Substitutions in a nanobody against a bacterial ribonucleoside-diphosphate reductase

Target, ribonucleoside-diphosphate reductase: MYNEVNSIHDKDHFEMELTEDIMRADFSTDTPEGIQKFLKNLIGFYIIMEGIFFYSGFVMILSFNRQNKLSGIGEQFQYILRDETIHLNFGIDLINGIKEENSEIWTAEFQEEMTALIKHAVELEVCYAEDCLPRGILGLTAPMFREYVQFIANRRLERIGLTAQYPGAKNPFPWMSETIDLGKEKNFFETRVNEYQSASNLTW

Starting nanobody, numbered sequentially like the target: QVQLVESGGGLVQPRGSLRLSCAASGFTSRPIYDSWYRQAPGKEREMVSTIERISGEPNYSDSVKGRFTISRDNAKNTVYLHMNSLKPEDTAVYYCNAFTILDNPWGQGTQVTVSS

Folding the sequences together gives this model.
Amino acid sequence: MYNEVNSIHDKDHFEMELTEDIMRADFSTDTPEGIQKFLKNLIGFYIIMEGIFFYSGFVMILSFNRQNKLSGIGEQFQYILRDETIHLNFGIDLINGIKEENSEIWTAEFQEEMTALIKHAVELEVCYAEDCLPRGILGLTAPMFREYVQFIANRRLERIGLTAQYPGAKNPFPWMSETIDLGKEKNFFETRVNEYQSASNLTW
Amino acid sequence: QVQLVESGGGLVQPRGSLRLSCAASGFTSRPIYDSWYRQAPGKEREMVSTIERISGEPNYSDSVKGRFTISRDNAKNTVYLHMNSLKPEDTAVYYCNAFTILDNPWGQGTQVTVSS
């Protein structure tokens, strides 16, 4: 309980600071430092908050749903996850576009700072999960959760031109990848099928 | 309002040892990582070592790998640099730095001199 309270406070504090930095958005794109600040804010919002924290939260919820077979809840989270994938891809494209237009600000030092920021977020999320999962959720353990968060972090890092930090991390929840892939390439068809089967249970 | 204060510098003989300390005071954004940098006269400031706050993962420049050890005492909010097997080339002003979400504060530096 003591350590559980500390890890929750640590993650909440980090999110509050990230949000404060984003809300301060009093930067100017007239300077290299202003462009770097803007990129940091985009990375904080799209890569960390939407791309890591939100996805890790969904793994917990969807793991519980798969064990309990709650069809209505699963369908709602599938739509939410699809929407977040669209937001994530937009944010990645925006970050990469700004990098291409301003290549001089994407320095080795700035890359190290952004990599460290993302790694810090991963550790906060893992510490949070370790505190929540000592009591267990059937089918989800803290080591599995750590590997998943590291796996998605590698993908987020690589997609914005940073070096993956967790070599060998694999996705221990292959059903998450199938859900995301369907959401990116077959969302329209999957949505129409679910609409026609409005009374049917959604099973994972 | 964060202040980083280095200490432990001084004059030392070659192959000697020193321990630098960087104490943080005041309320601040928590560091994501802490760093030691150094600047020799007439040279650019260079990274010496970093330590990630949560994982404790250290990183070292090639010039100090195997000789220097970075560590952190979270209770004292202090970062250490343990310098062994010191060489005249290690003579520099050593600065501590913290990377936080809101700012990147620097200390004022501590002189380390290794007699030739």

All structures and binding outcomes here are computed predictions, with no affinity measurements behind them.

1. I54->L + I101->L + N104->R increased predicted affinity, and the variant became the current lead. In CDR3, N104 had hydrogen-bonded to target E113, whereas R104 formed salt bridges with both E109 and E113. L101, also in CDR3, kept target E17, L18 and a backbone hydrogen bond to K40 but lost F14 and D21. In CDR2, L54 lay against target H120, E123 and L124 just as isoleucine had, while binder I32 lost touch with target L117. A long cation beside two glutamates was the likeliest source of the gain, though it was not tested alone.

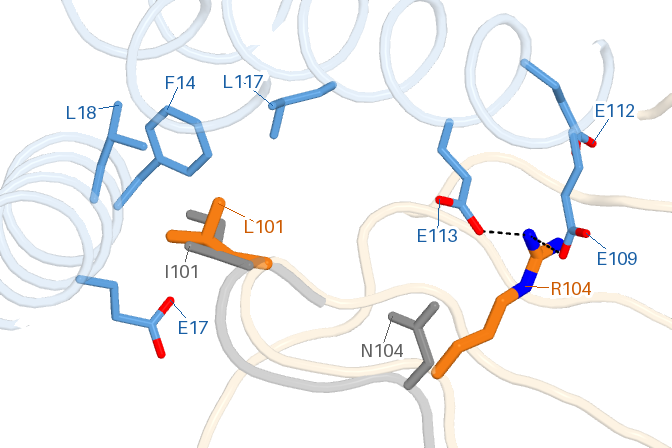
I101->L and N104->R near target F14, E17, E109 and E113, with old side chains in gray, new ones in orange and target residues in blue. Dashes in these pictures mark polar contacts in a single prediction; the description keeps to bonds found in a majority of the models.

2. S29->N + E52->R + L102->F was expected to be a far weaker binder and was dropped. In the current lead, S29 in CDR1 hydrogen-bonded to target E17, E52 in CDR2 formed a salt bridge with target K119, and L102 in CDR3 rested on target D21. The variant could not be placed reliably on the target. Putting a positive charge opposite K119 was a plausible cause, but the other substitutions could have contributed.

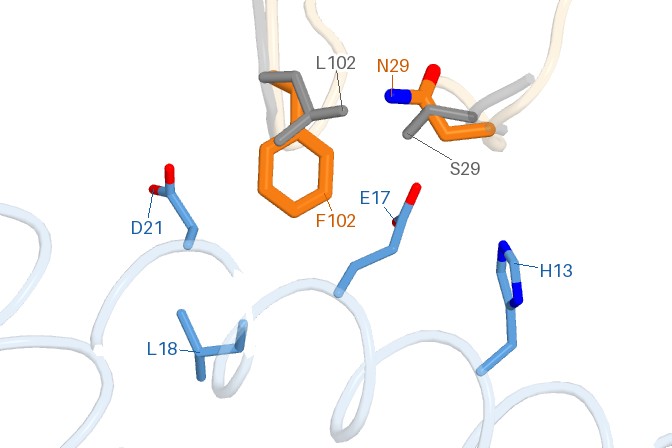
L102->F and S29->N, laid onto the earlier design's pose, with target H13, E17, L18 and D21.

3. E57->D left predicted affinity about the same, so the current lead stood. This CDR2 glutamate had paired with target K119, and the shorter aspartate made no lasting contact. That salt bridge appeared dispensable, perhaps because binder E52 also paired with the lysine.

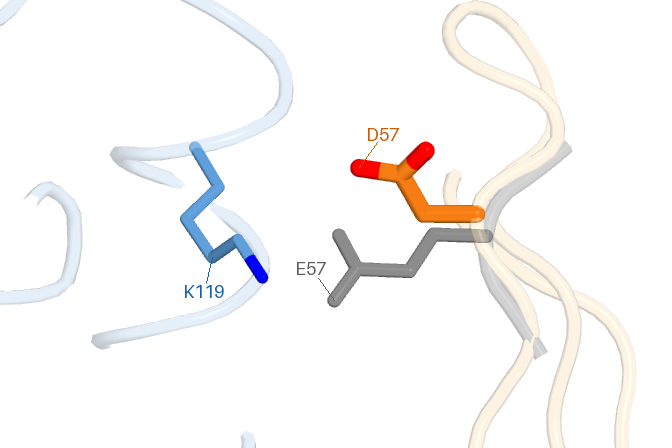
E57->D with target K119.

4. L101->Y brought neither a predicted gain nor a loss and was not kept. The tyrosine retained the leucine's contacts with target E17, L18 and K40, extended the packing to D21, K40 and L117, and hydrogen-bonded to N41. The site evidently had room for an aromatic ring, but the added contacts did not translate into a better result.

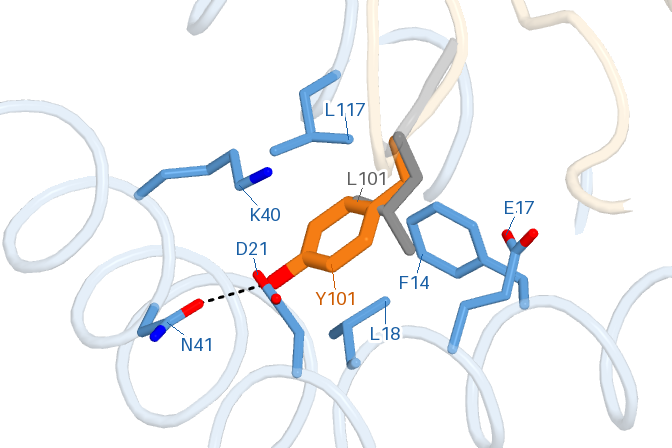
L101->Y with target F14, E17, L18, D21, K40, N41 and L117.

5. I32->P caused a large predicted loss and was discarded. I32 in CDR1 had sat against A116 and H120 on a target helix, and with proline no dependable binding mode emerged. Proline offers less nonpolar reach and restricts the backbone, so lost packing or a distorted loop could each explain the result.

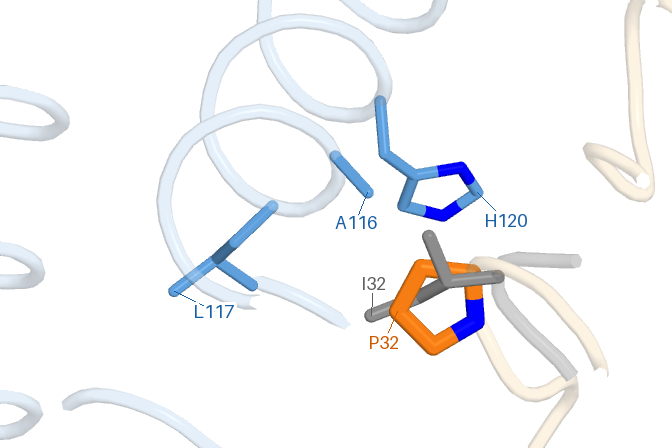
I32->P with target A116, L117 and H120.

6. E52->I decreased predicted affinity sharply, and the glutamate stayed. Isoleucine still touched target K119 but could not form the salt bridge. New packing elsewhere, of binder I32 on target L117, Y33 on E113 and Y37 on E109, did not compensate. Set beside variant 3, this suggested that E52 was the more important of the lysine's acidic partners.

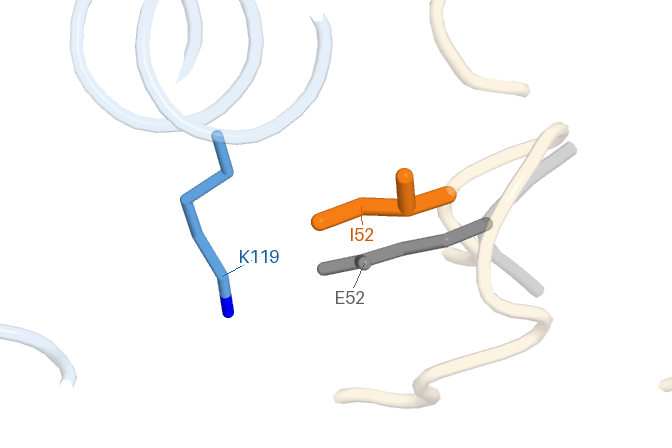
E52->I with target K119.

7. L54->I made no real difference to predicted affinity, and leucine was retained. Both isomers lay against target H120, E123 and L124. This reversal implied that position 54 had contributed little to the gain in variant 1.

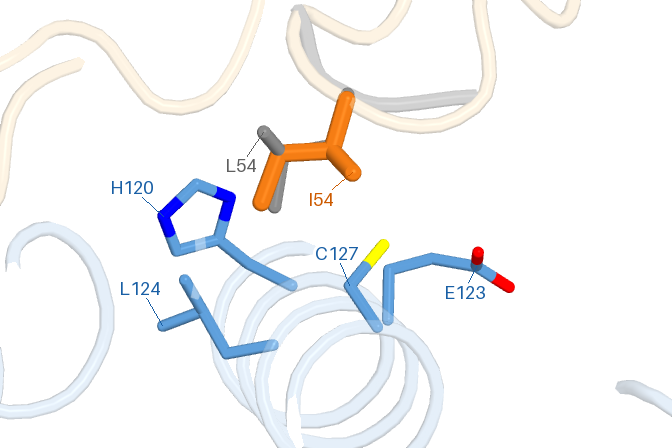
L54->I with target H120, E123, L124 and C127.

8. R30->F + Y33->G + L54->A was far inferior by the score and was set aside. The substitutions removed the CDR1 arginine that paired with target D10, the CDR1 ring that covered A116, and most of the side chain that met H120, E123 and L124. The model found no convincing way to dock the variant. Losing a charge pair and so much packing together may have been too costly, but the blame could not be divided.

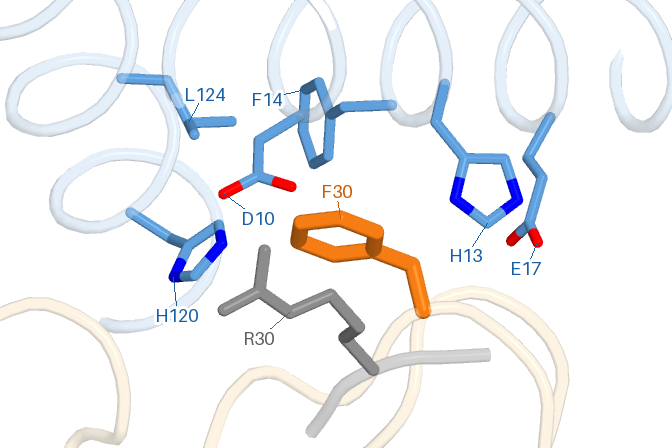
R30->F with target D10, H13, F14, E17, H120 and L124.

9. R30->S + S55->L + L102->V was expected to bind about as well as the current lead and did not replace it. S30 gave up the salt bridge to target D10 and instead hydrogen-bonded to H13 and E17, while binder S29 lost its own bond to E17. L55 in CDR2 packed against target E123, which serine had only grazed, and V102 stayed on D21. Binder I32 also regained target L117. The D10 salt bridge was thus replaceable in this combination, although gains and losses may have cancelled.

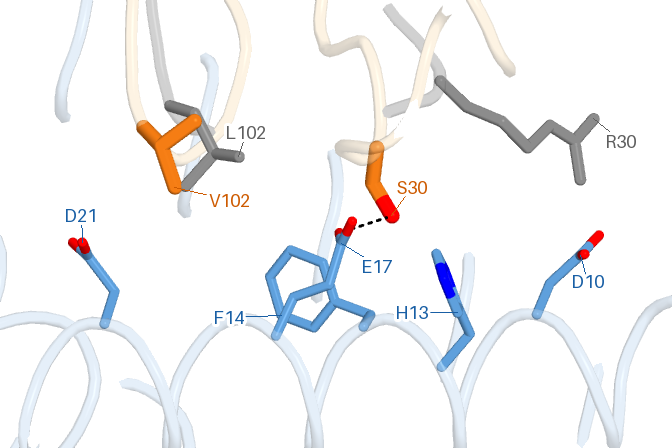
R30->S and L102->V with target D10, H13, F14, E17 and D21.

10. T28->D + S29->V + L54->N was expected to hurt badly and was abandoned. In CDR1, T28 had only brushed target H13 and E17, and S29 had hydrogen-bonded to E17. The variant's position on the target was too uncertain to read contacts from. It brought a negative charge near E17, removed a hydroxyl and put a polar amide where leucine had met target L124, any of which might have mattered.

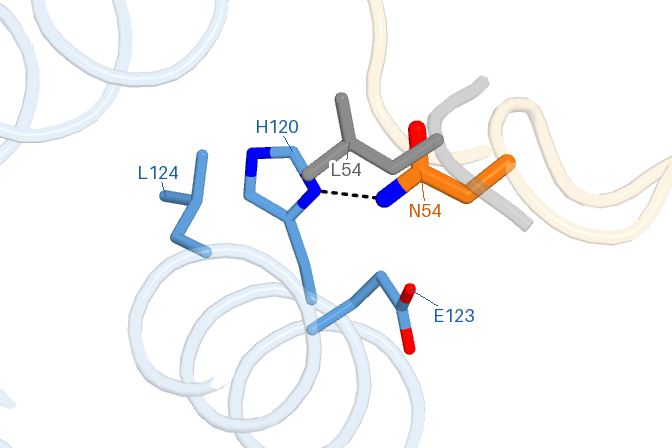
L54->N with target H120, E123 and L124.

11. L102->R produced a predicted gain, and the variant became the current lead. Leucine had merely rested on target D21. Arginine kept that contact and formed salt bridges with E17, E20 and D21, an acidic cluster on one helix, which apparently outweighed its closeness to the positive target R24. Binder R30 also gained packing on target F14 and hydrogen bonds involving backbone atoms with D10 and E17.

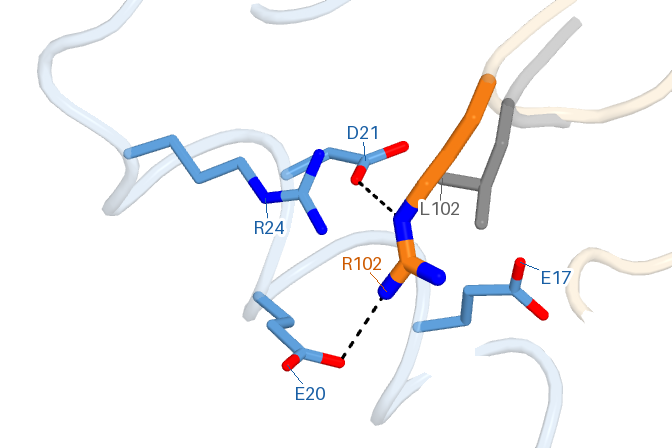
L102->R with target E17, E20, D21 and R24.

12. E52->P + F99->K + R104->H lowered predicted affinity greatly and was not pursued. In the current lead, E52 paired with target K119, F99 in CDR3 lay against E113, and R104 paired with E109 and E113. No trustworthy complex was obtained for the variant. Losing E52 had already been costly in variant 6, and the shorter, mostly neutral histidine was unlikely to replace arginine's salt bridges. The separate effect of K99 remained unknown.

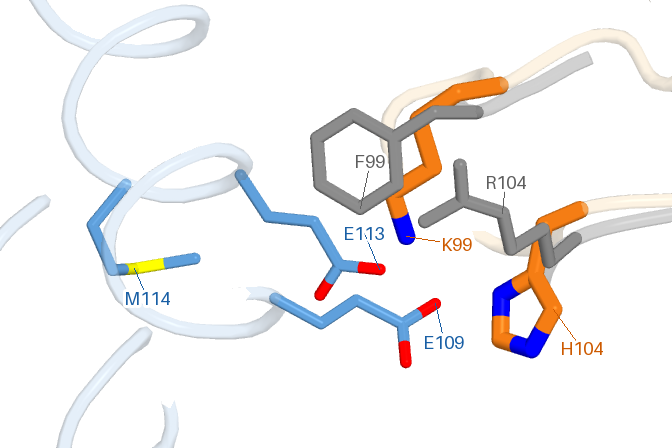
F99->K and R104->H, laid onto the earlier design's pose, with target E109, E113 and M114.

13. Y33->L + S55->Y + R104->Y was expected to be a weaker binder, so the current lead stayed. L33 still covered target A116, but Y55 made no stable contact where serine had met E123. Y104 lay on target E113 without the salt bridges to it and E109. Elsewhere, binder R30 lost a hydrogen bond to target H120, E57 its salt bridge to K119, and R102 its packing on D21. Binder T50 gained a hydrogen bond to target E112, and F99 reached M114. Removing the charge at 104 was a reasonable but unproven explanation.

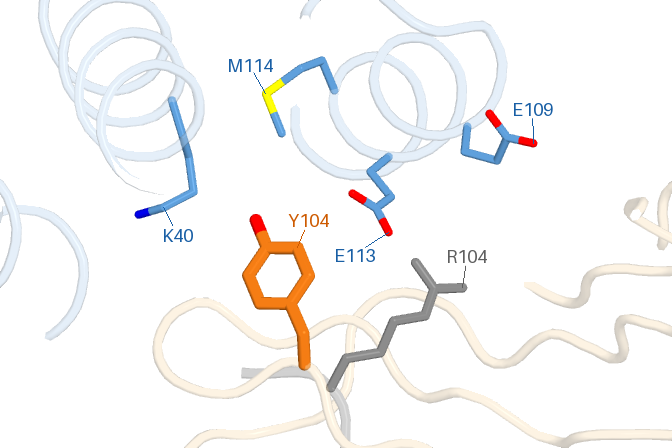
R104->Y with target K40, E109, E113 and M114.

14. T100->S gave a predicted loss and was not adopted. Neither residue at this CDR3 position touched the target consistently, so direct contacts did not explain it. Binder S29 lost its hydrogen bond to target E17, and R30 lost F14 and the backbone of D10. Threonine's extra methyl group may have helped hold the loops in shape.

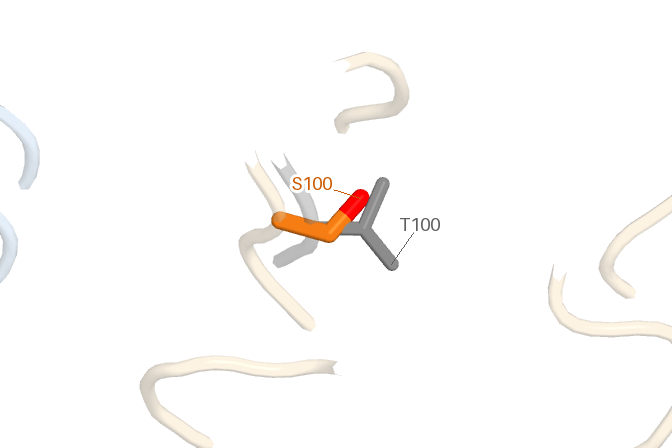
T100->S, with no target residue close enough to be drawn.

15. P31->H + I32->L + L54->M was much inferior by the score and went no further. P31 in CDR1 had been at the margin of target H120, I32 had sat on A116, L117 and H120, and L54 on H120, E123 and L124. The variant had no well-defined placement. All three positions bordered H120, so a disturbed fit there was plausible, as was a change in CDR1 shape without its proline.

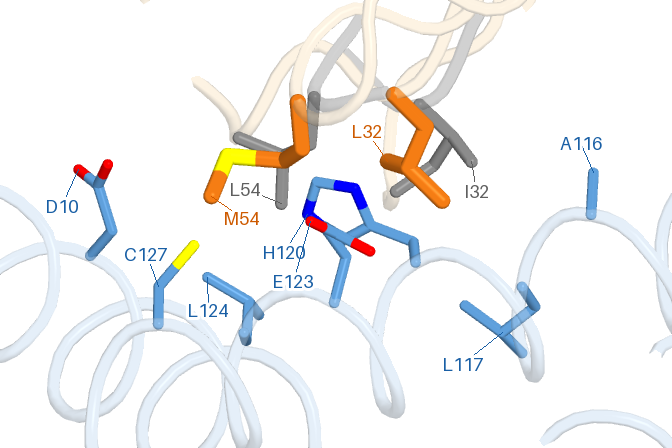
L54->M and I32->L with target A116, L117, H120, E123 and L124.

16. Y33->M was expected to help, and the variant became the current lead. Tyrosine had contacted only target A116, whereas methionine also lay against E112. The nanobody's framework joined in, with Y37 hydrogen-bonding to target E112 and R45 forming a salt bridge with E109. Binder R30 gained a salt bridge to target E17, while S29 lost its bond to E17 and R102 its packing on D21. The slimmer, flexible side chain may have let the nanobody settle closer to the helix.

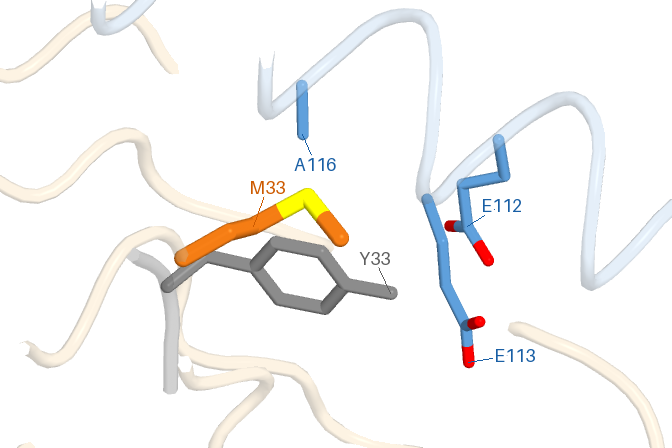
Y33->M with target E112, E113 and A116.

17. L54->A left predicted affinity essentially unchanged and was not carried forward. Alanine kept target H120 and E123 but no longer reached L124. Binder R30, M33 and Y37 gained packing on target E17, E113 and E109, respectively, while the Y37 hydrogen bond to E112, the R45 salt bridge to E109 and the F99 contact with A116 disappeared. A large side chain at 54 seemed unnecessary here, which pointed to the CDR1 substitutions in variant 8, although that had a different background.

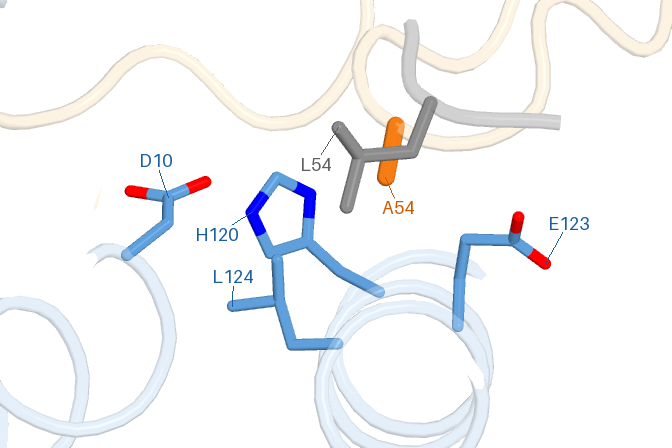
L54->A with target D10, H120, E123 and L124.

The best design overall was variant 16, which carried Y33->M + I54->L + I101->L + L102->R + N104->R. It had a confidently modelled interface and was expected to be a far stronger binder than the starting nanobody.

Final sequence: QVQLVESGGGLVQPRGSLRLSCAASGFTSRPIMDSWYRQAPGKEREMVSTIERLSGEPNYSDSVKGRFTISRDNAKNTVYLHMNSLKPEDTAVYYCNAFTLRDRPWGQGTQVTVSS

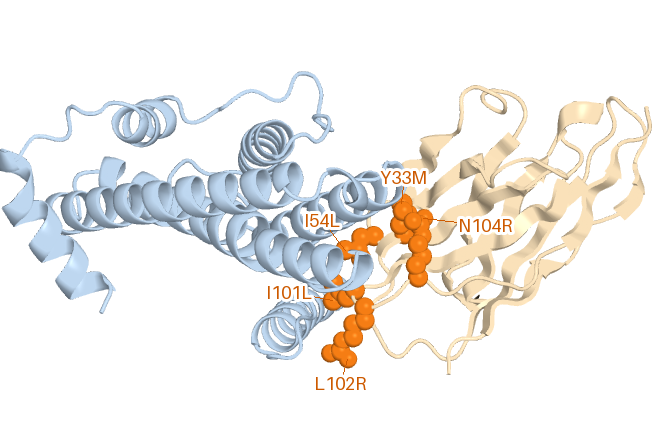
The whole final complex, with the target in pale blue, the binder in pale orange and the side chains that differ from the start as orange spheres.

Against this largely helical, acidic surface, the predictions favored matching charges around a small nonpolar patch. They favored arginine at binder position 102, facing target E20 and D21, and, on evidence from combined substitutions only, at 104, facing E109, E112 and E113. Target K119 called for the opposite charge, supplied chiefly by binder E52. The patch at target A116, L117 and H120 suited isoleucine at 32 and methionine at 33. Binder R30 engaged target D10 and E17, though serine was tolerated there in one combination.

The predictions left more freedom at 54 (leucine, isoleucine or alanine), 57 (glutamate or aspartate) and 101 (leucine or tyrosine). They disfavored removing the acid at 52, placing proline at 32 and trimming T100 to serine. More tentatively, they argued against giving up R104 or remodelling CDR1 at several positions along with position 54.